Antibody Fv mutations against a bacterial DNA methyltransferase

The starting design is an antibody Fv that sits against a helical patch and neighboring loops of a bacterial DNA methyltransferase, possibly just one domain of the protein. All structures and effects here are computed predictions, and real binding may differ.

Target: MDDARVKRVRAVVAAIPAGEVLSYGEVAGRAGLQSARLVGRILAESHGLPWHRVIRADGTPTPHLAAQQIALLRAEGVRLVKGRIAR

Starting design: VH: QVQLQQSGAELMKPGASVKISCKATGYTFDIGAIEWVKQRPGHGLEWIGEIFPEFDFGHYNEKFKGKATFTADKSSNTAYMQLSSLTSEDSAVYYCARGPYKGFDPAAYWGQGTSVTVSS VL: DIKMTQSPSSMYASLGERVTITCKASQDINSWLNWFQQKPGKSPKTLIYRASNLMDGVPSRFSGSGSGQDYSLTISSLEYEDMGIYYCLQYLRAPPTFGSGTKLEIK

Predicted structure:
Amino acid sequence: MDDARVKRVRAVVAAIPAGEVLSYGEVAGRAGLQSARLVGRILAESHGLPWHRVIRADGTPTPHLAAQQIALLRAEGVRLVKGRIAR
Amino acid sequence: QVQLQQSGAELMKPGASVKISCKATGYTFDIGAIEWVKQRPGHGLEWIGEIFPEFDFGHYNEKFKGKATFTADKSSNTAYMQLSSLTSEDSAVYYCARGPYKGFDPAAYWGQGTSVTVSS
Amino acid sequence: DIKMTQSPSSMYASLGERVTITCKASQDINSWLNWFQQKPGKSPKTLIYRASNLMDGVPSRFSGSGSGQDYSLTISSLEYEDMGIYYCLQYLRAPPTFGSGTKLEIK
Repeated sequence: MDDARVKRVRAVVAAIPAGEVLSYGEVAGRAGLQSARLVGRILAESHGLPWHRVIRADGTPTPHLAAQQIALLRAEGVRLVKGRIAR
Repeated sequence: QVQLQQSGAELMKPGASVKISCKATGYTFDIGAIEWVKQRPGHGLEWIGEIFPEFDFGHYNEKFKGKATFTADKSSNTAYMQLSSLTSEDSAVYYCARGPYKGFDPAAYWGQGTSVTVSS
Repeated sequence: DIKMTQSPSSMYASLGERVTITCKASQDINSWLNWFQQKPGKSPKTLIYRASNLMDGVPSRFSGSGSGQDYSLTISSLEYEDMGIYYCLQYLRAPPTFGSGTKLEIK
């Protein structure tokens, strides 16, 4: 995996402010990557990033971590409407 | 409030290198990026790239890889761009810019610009 | 790279007139677009971010709209101080790319 691409994704995600979210595809686009799946892999291998601020394109939480992600987002003032993260 | 103050105009010879500074006041460098933009007379605006000072890491437009190099000094709250191997094509006004306080949307605040003129 | 097609390239308008400037992206940019004003000899000033959000201190006569590939900047009633060049910028995908600009002059 290209080290520069990993660093770009990590920097983009780290820069998402509290109370804001980006989709995996939006992170990929800002980091100059074609693949939203690559973003997911990079986040899975990273520590200390605000991973909870990265959501799926349809506005739903990441599976397996949904309860934790929702709790963290709500603490930052992010609303959920019918199970979807409001932007 | 937030201000980006750039170094002064530069008159350069072909083949030289120049380093432009961008000092932030009213805001301390944090996790967000400082961006660099080129404007040639009559040619509009081009994004050169950005540096994330917290990570000391630059993201470059492919068109400017090898031409531009970004650094930052968090202790002086200053970002730098070096342009190497100058040609007449590098004569332009160069801006630094940054996003808004709560967002990472680019280019919310702009420096005053630094004119670089490369004589033949 | 995403191409931004801005129109018109220049225009004249009268004081008090409603002015509309457009940007079209070569693909859907999902409202990740800023608008800037640049007066002669000055640096750009950001007016609008994320297609429709007015920056603090920008007069309410400025507004942004649009979605997908098509975006507009509107000045509801032109004032003399609004003369300058207007640019859009997409930032959905790197590299961020600017429109070529619209020069607005008062006749």

Numbering is sequential along each chain. Heavy-chain CDR-H1 and CDR-H2 cover the target helix carrying Lys7, Arg8, Ala11, Ala14 and Ala15, while CDR-H3 reaches target Pro17, Leu22 and Arg30. The light chain meets target Glu20, Leu22, Glu26 and Gly29. Each variant is compared with the parent, meaning the best design up to that point.

The first variant changes light-chain arginine 50 to tyrosine, where the arginine forms a salt bridge with target Glu20. The variant is predicted to grip the target far less firmly than the parent. It has no reliable pose, and the likely cost is the positive charge that paired with the glutamate.

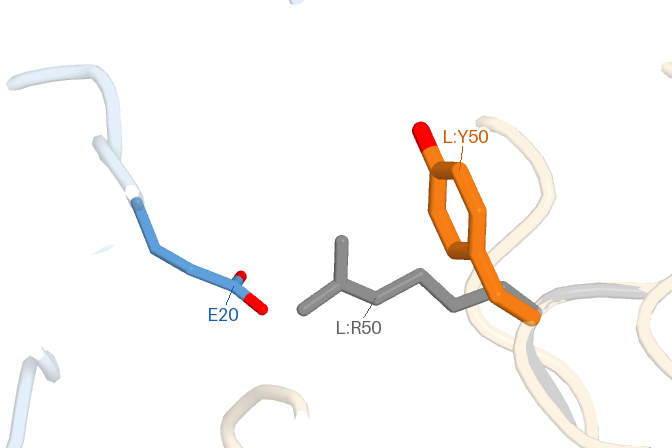
Light-chain arginine 50 to tyrosine, overlaid on the parent's pose near target Glu20, with the old side chain gray, the new one orange and the target blue. The close-ups each come from a single predicted structure, whose polar contacts are dashed; the description keeps to bonds found in a majority of the models.

Heavy-chain phenylalanine 104 to tyrosine alters a CDR-H3 residue that lies against target Ile16, Pro17, Leu22 and Arg30, with a backbone hydrogen bond to Arg30. Predicted affinity is compromised. Tyr104 keeps no consistent contact with the target, suggesting that this largely nonpolar site accommodates a hydroxyl poorly.

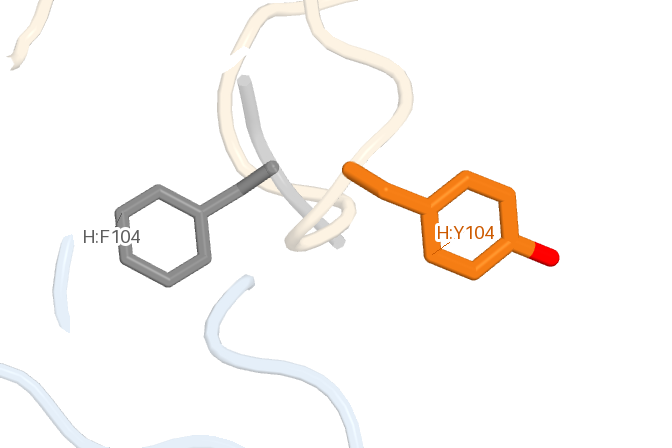
Heavy-chain phenylalanine 104 to tyrosine, with the parent overlaid on the new pose and no target residue near enough to draw.

Heavy-chain phenylalanine 57 to tyrosine changes a CDR-H2 ring resting on target Lys7 and Arg8. Modelled target engagement is greatly reduced. Tyr57 keeps those contacts and adds a hydrogen bond to the backbone of target Ala4, so the contacts do not explain the loss.

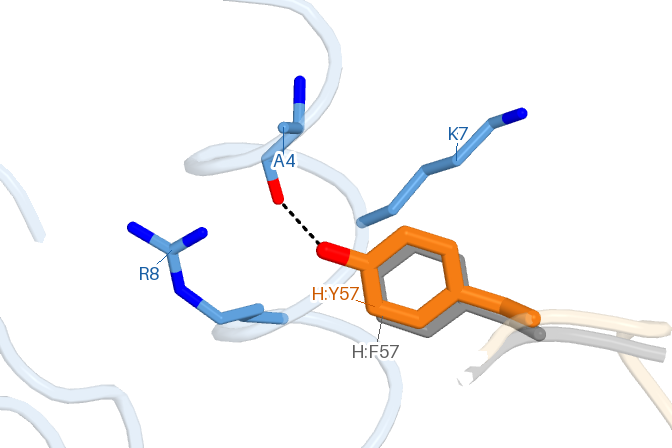
Heavy-chain phenylalanine 57 to tyrosine beside target Ala4, Lys7 and Arg8.

One variant combines heavy-chain phenylalanine 55 to isoleucine, phenylalanine 57 to leucine and glycine 58 to alanine. Phe55 covers target Ala11 and Ala14, Phe57 meets Lys7 and Arg8, and Gly58 has no regular contact. The combination is predicted to be very unfavorable. Its placement is uncertain, and lost ring surface or a stiffer loop could be responsible, but no single mutation can be blamed.

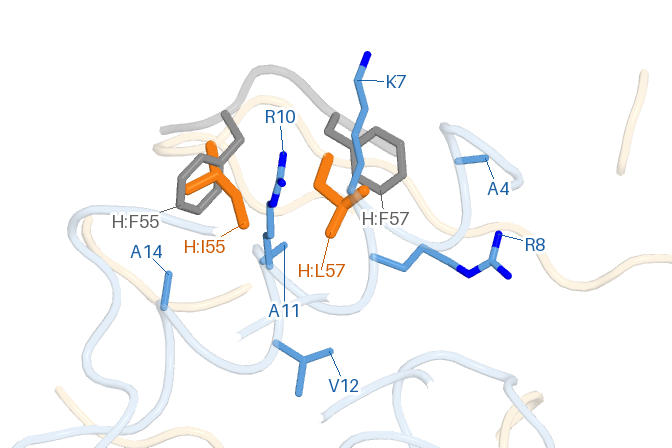
Heavy-chain phenylalanine 55 to isoleucine and phenylalanine 57 to leucine, overlaid on the parent's pose near target Lys7, Arg8, Ala11 and Ala14.

Consider light-chain alanine 94 to glutamate, at a CDR-L3 position whose backbone hydrogen-bonds to the backbone of target Gly29. It is expected to hurt binding badly. No dependable pose emerges, perhaps because two backbones this close leave little room for a longer side chain.

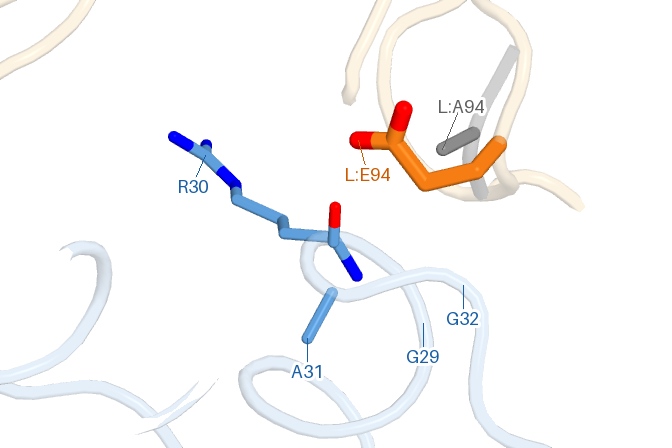
Light-chain alanine 94 to glutamate, overlaid on the parent's pose near target Gly29 and Arg30.

Heavy-chain phenylalanine 57 to tryptophan enlarges the ring that meets target Lys7 and Arg8. The modelled grip is far weaker than the parent's. The binder cannot be placed with confidence, and together with the tyrosine result this suggests that extra bulk is unwelcome here.

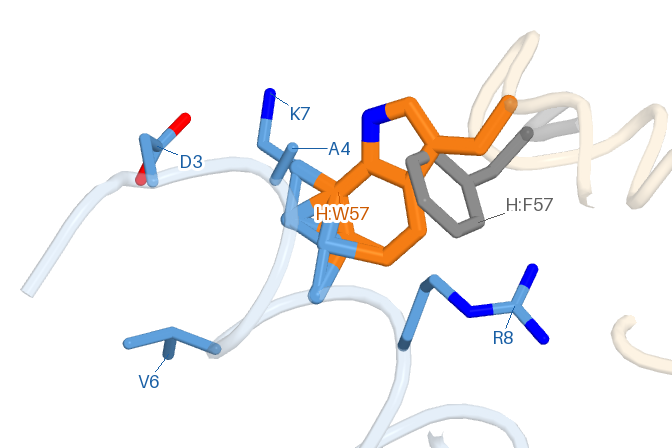
Heavy-chain phenylalanine 57 to tryptophan near target Ala4, Lys7 and Arg8.

Heavy-chain isoleucine 31 to tryptophan replaces the CDR-H1 side chain touching target Ala14 and Ala15. Predicted affinity falls. Trp31 reaches the same alanines, so its larger surface finds no new partner, though the contacts give no clear reason for the decline.

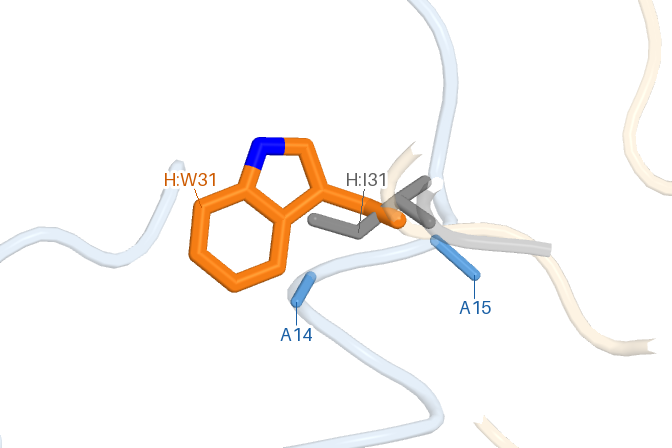
Heavy-chain isoleucine 31 to tryptophan beside target Ala14 and Ala15.

Heavy-chain phenylalanine 52 to methionine changes a CDR-H2 residue lying over target Ala11. Computed engagement drops far below the parent's. The pose is unresolved, possibly because a flexible chain gives the small alanine a less definite surface to rest on.

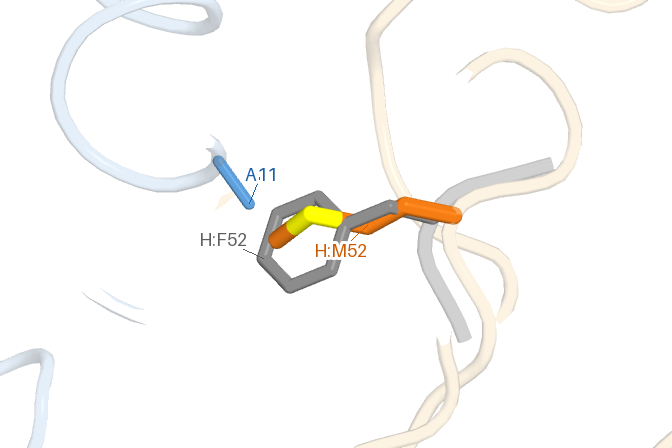
Heavy-chain phenylalanine 52 to methionine near target Ala11.

Light-chain alanine 94 to leucine puts a larger nonpolar residue at the backbone link to target Gly29. The prediction is strongly unfavorable. Again there is no trustworthy pose, and since charged and nonpolar replacements fare alike, size is the likelier problem.

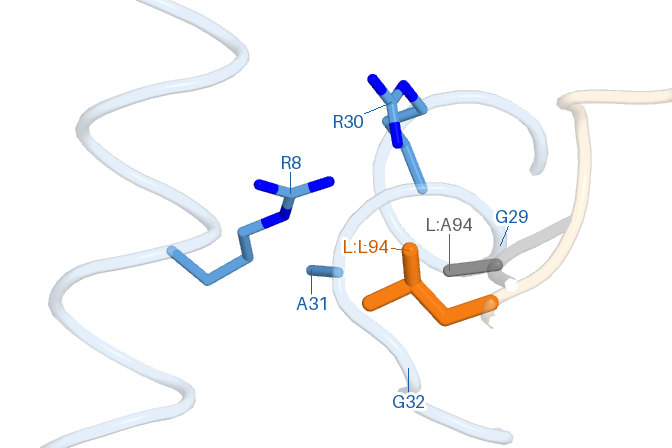
Light-chain alanine 94 to leucine near target Gly29, Arg30 and Ala31.

Take light-chain tryptophan 32 to lysine. This CDR-L1 ring lies against target Leu22 and Glu26 and hydrogen-bonds to the glutamate. The mutation is expected to hurt binding greatly. Lys32 forms a salt bridge with Glu26, and heavy-chain Phe104 gains contact with target Ala15. However, the lysine leaves Leu22 and sits near the like charge of target Arg87, which probably outweighs those gains.

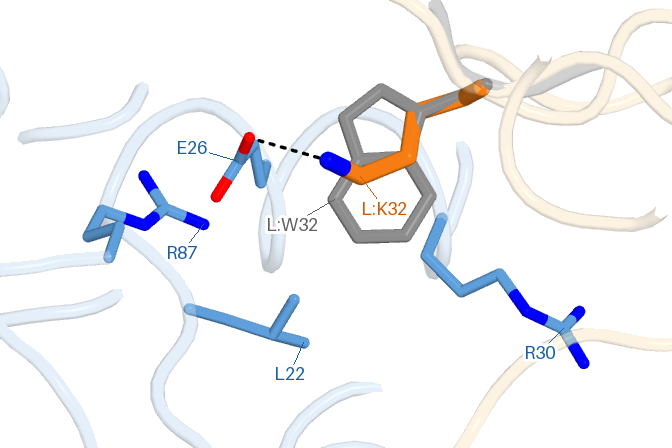
Light-chain tryptophan 32 to lysine among target Leu22, Glu26, Arg30 and Arg87.

Heavy-chain phenylalanine 57 to alanine removes the ring beside target Lys7 and Arg8. This binder is predicted to grip more firmly, and it becomes the parent. Ala57 still touches both residues, and heavy-chain Phe55 now reaches target Arg10 too. A small side chain may let the loop settle against the helix, consistent with the poor results for larger rings.

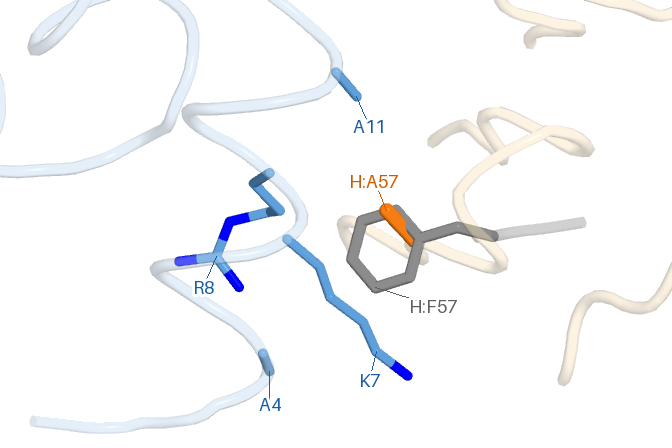
Heavy-chain phenylalanine 57 to alanine beside target Lys7 and Arg8.

Another variant joins heavy-chain phenylalanine 55 to tyrosine with light-chain asparagine 30 to aspartate and arginine 50 to tyrosine. Phe55 covers target Arg10, Ala11 and Ala14, Asn30 hydrogen-bonds to Glu26, and Arg50 pairs with Glu20. Predicted affinity is severely compromised. No convincing pose is found. The Arg50 mutation was already damaging alone and Asp30 could repel Glu26, so this says little about Tyr55.

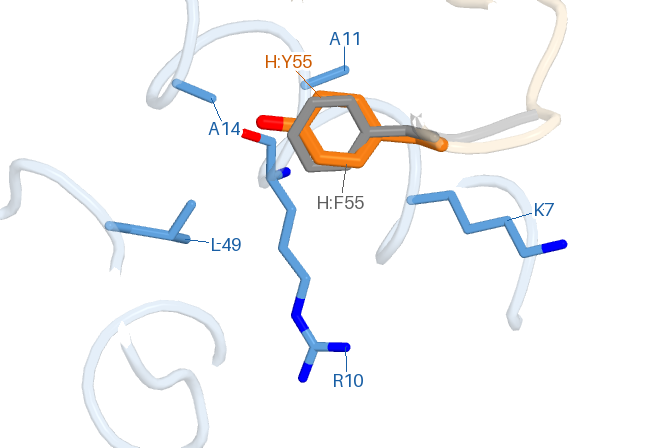
Heavy-chain phenylalanine 55 to tyrosine, overlaid on the parent's pose near target Arg10, Ala11 and Ala14.

Heavy-chain proline 100 to lysine comes together with light-chain arginine 93 to tyrosine and proline 96 to leucine. Neither proline has a steady target contact, while Arg93 touches target Gly29 and hydrogen-bonds to the Leu33 backbone. Modelled engagement improves, and the new parent carries all three mutations.

Tyr93 gives up that hydrogen bond but lies against target Glu26 and Gly29, Leu96 meets Arg30, and Lys100 makes no lasting contact. Heavy-chain Glu50 and Asp56 gain salt bridges with target Arg30 and Lys7 respectively. In the light chain, Leu92 picks up Glu26 as Trp32 lets go of it, and Tyr91 stops packing against Arg30. Better charge pairing and nonpolar cover may explain the gain, but the mutations' separate shares are unknown.

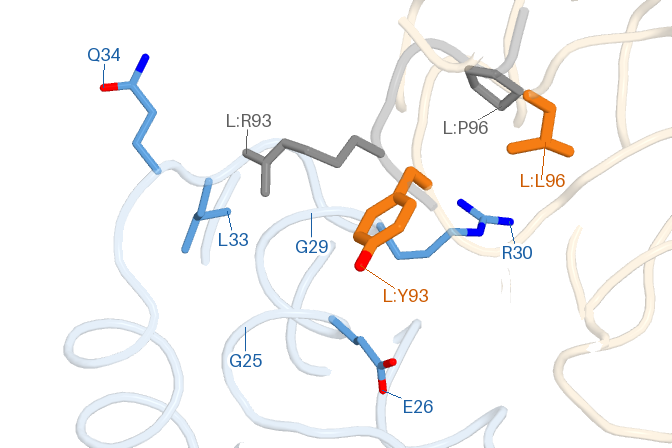
Light-chain arginine 93 to tyrosine and proline 96 to leucine near target Glu26, Gly29 and Arg30.

Heavy-chain phenylalanine 52 to isoleucine revisits the contact with target Ala11. The prediction is favorable, and this variant takes over as parent. Ile52 keeps the contact, and heavy-chain Asp56 now rests against target Lys7 as well as pairing with its charge. Compact, branched isoleucine may fit where flexible methionine did not, although methionine was tried in an earlier parent.

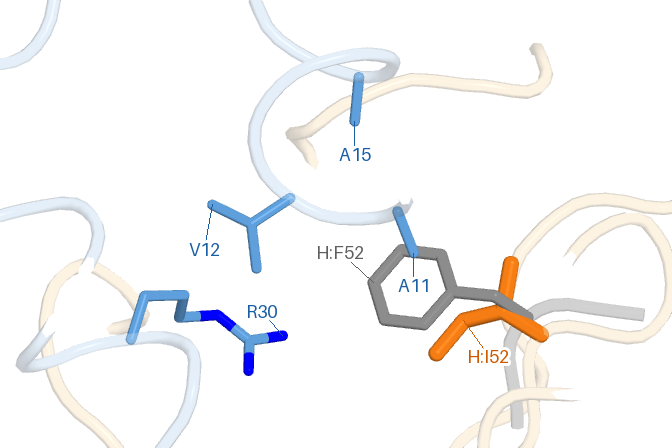
Heavy-chain phenylalanine 52 to isoleucine near target Ala11, Val12 and Ala15.

Now consider heavy-chain phenylalanine 55 to tryptophan, at the ring covering target Arg10, Ala11 and Ala14. It is expected to hurt binding. Trp55 keeps those partners and extends to target Leu49, so the contacts leave the decline unexplained.

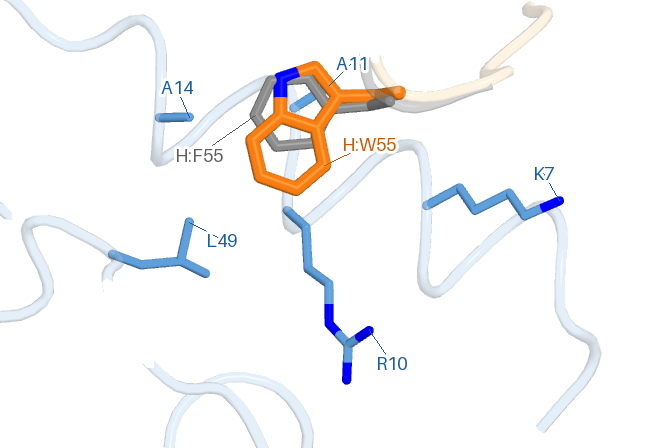
Heavy-chain phenylalanine 55 to tryptophan beside target Arg10, Ala11, Ala14 and Leu49.

Heavy-chain aspartate 56 to glutamate is combined with light-chain tyrosine 91 to phenylalanine and leucine 92 to asparagine. Asp56 pairs with target Lys7, the Tyr91 backbone hydrogen-bonds to Arg30, and Leu92 rests on Glu26. The predicted grip is far weaker than the parent's. The pose is too uncertain to interpret, and the individual effects cannot be separated.

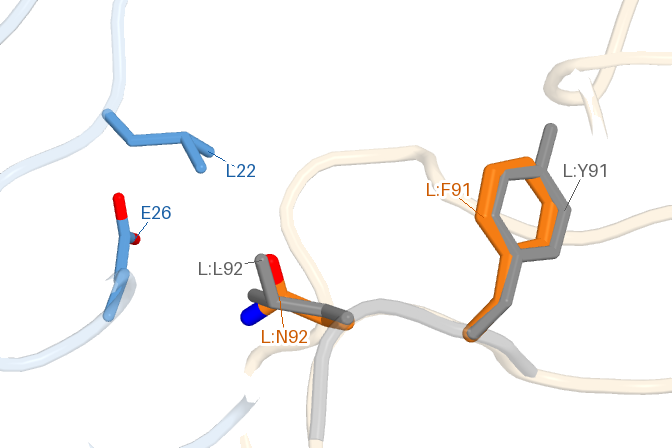
Light-chain leucine 92 to asparagine and tyrosine 91 to phenylalanine, overlaid on the parent's pose near target Leu22 and Glu26.

Light-chain leucine 92 to glutamine puts a polar side chain at the contact with target Glu26. Predicted affinity is lower. Gln92 still touches Glu26 and hydrogen-bonds to its backbone, and also makes a backbone-to-backbone bond with Arg30. Heavy-chain Tyr101, Lys102 and Phe104 gain contacts with target Pro17, Ala15 and Ile16 respectively. But the heavy chain loses the Glu50 salt bridge to Arg30, the Asp56 packing against Lys7 and the Phe104 backbone bond to Ala15, which plausibly costs more.

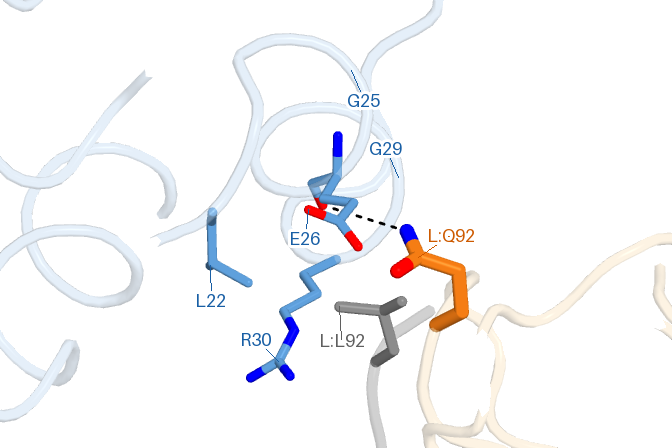
Light-chain leucine 92 to glutamine near target Glu26, Gly29 and Arg30.

The best design overall carries heavy-chain Ile52, Ala57 and Lys100 with light-chain Tyr93 and Leu96. It is predicted to bind far better than the starting design, and its interface is modelled with confidence.

Final design: VH: QVQLQQSGAELMKPGASVKISCKATGYTFDIGAIEWVKQRPGHGLEWIGEIIPEFDAGHYNEKFKGKATFTADKSSNTAYMQLSSLTSEDSAVYYCARGKYKGFDPAAYWGQGTSVTVSS VL: DIKMTQSPSSMYASLGERVTITCKASQDINSWLNWFQQKPGKSPKTLIYRASNLMDGVPSRFSGSGSGQDYSLTISSLEYEDMGIYYCLQYLYAPLTFGSGTKLEIK

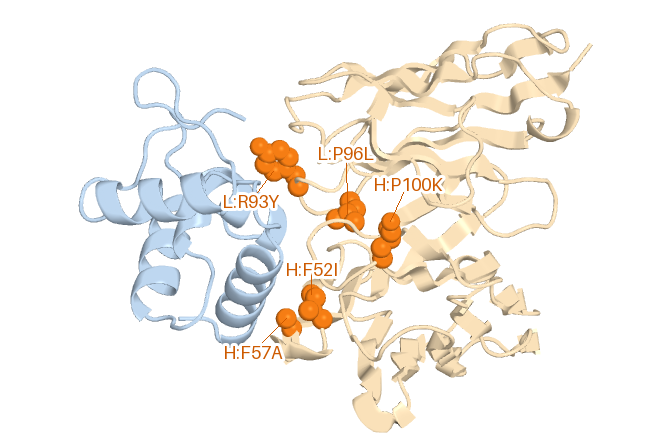
The final complex, with the target pale blue, the binder pale orange and side chains that differ from the start as orange spheres.

Along the target helix from Lys7 to Ala15, the predictions favor nonpolar heavy-chain side chains of limited size: isoleucine over tryptophan at 31, isoleucine at 52, phenylalanine over tryptophan at 55 and alanine at 57. Target Pro17 and Leu22 suit the aromatic faces of heavy-chain Phe104 and light-chain Trp32. Near target Glu26, Gly29 and Arg30, the favored light chain has leucine at 92, a small alanine at 94, and Tyr93 and Leu96, which were only tested as part of a group.

The best model also pairs light-chain Arg50 with target Glu20, heavy-chain Glu50 with Arg30 and heavy-chain Asp56 with Lys7, though only the first of these binder residues was mutated alone. The predictions argue against removing that arginine, putting large rings at heavy-chain 57 or methionine at 52, adding a hydroxyl at heavy-chain 104, enlarging light-chain 94, or placing lysine at light-chain 32 near target Arg87. An added hydrogen bond or salt bridge is not enough by itself to improve predicted binding.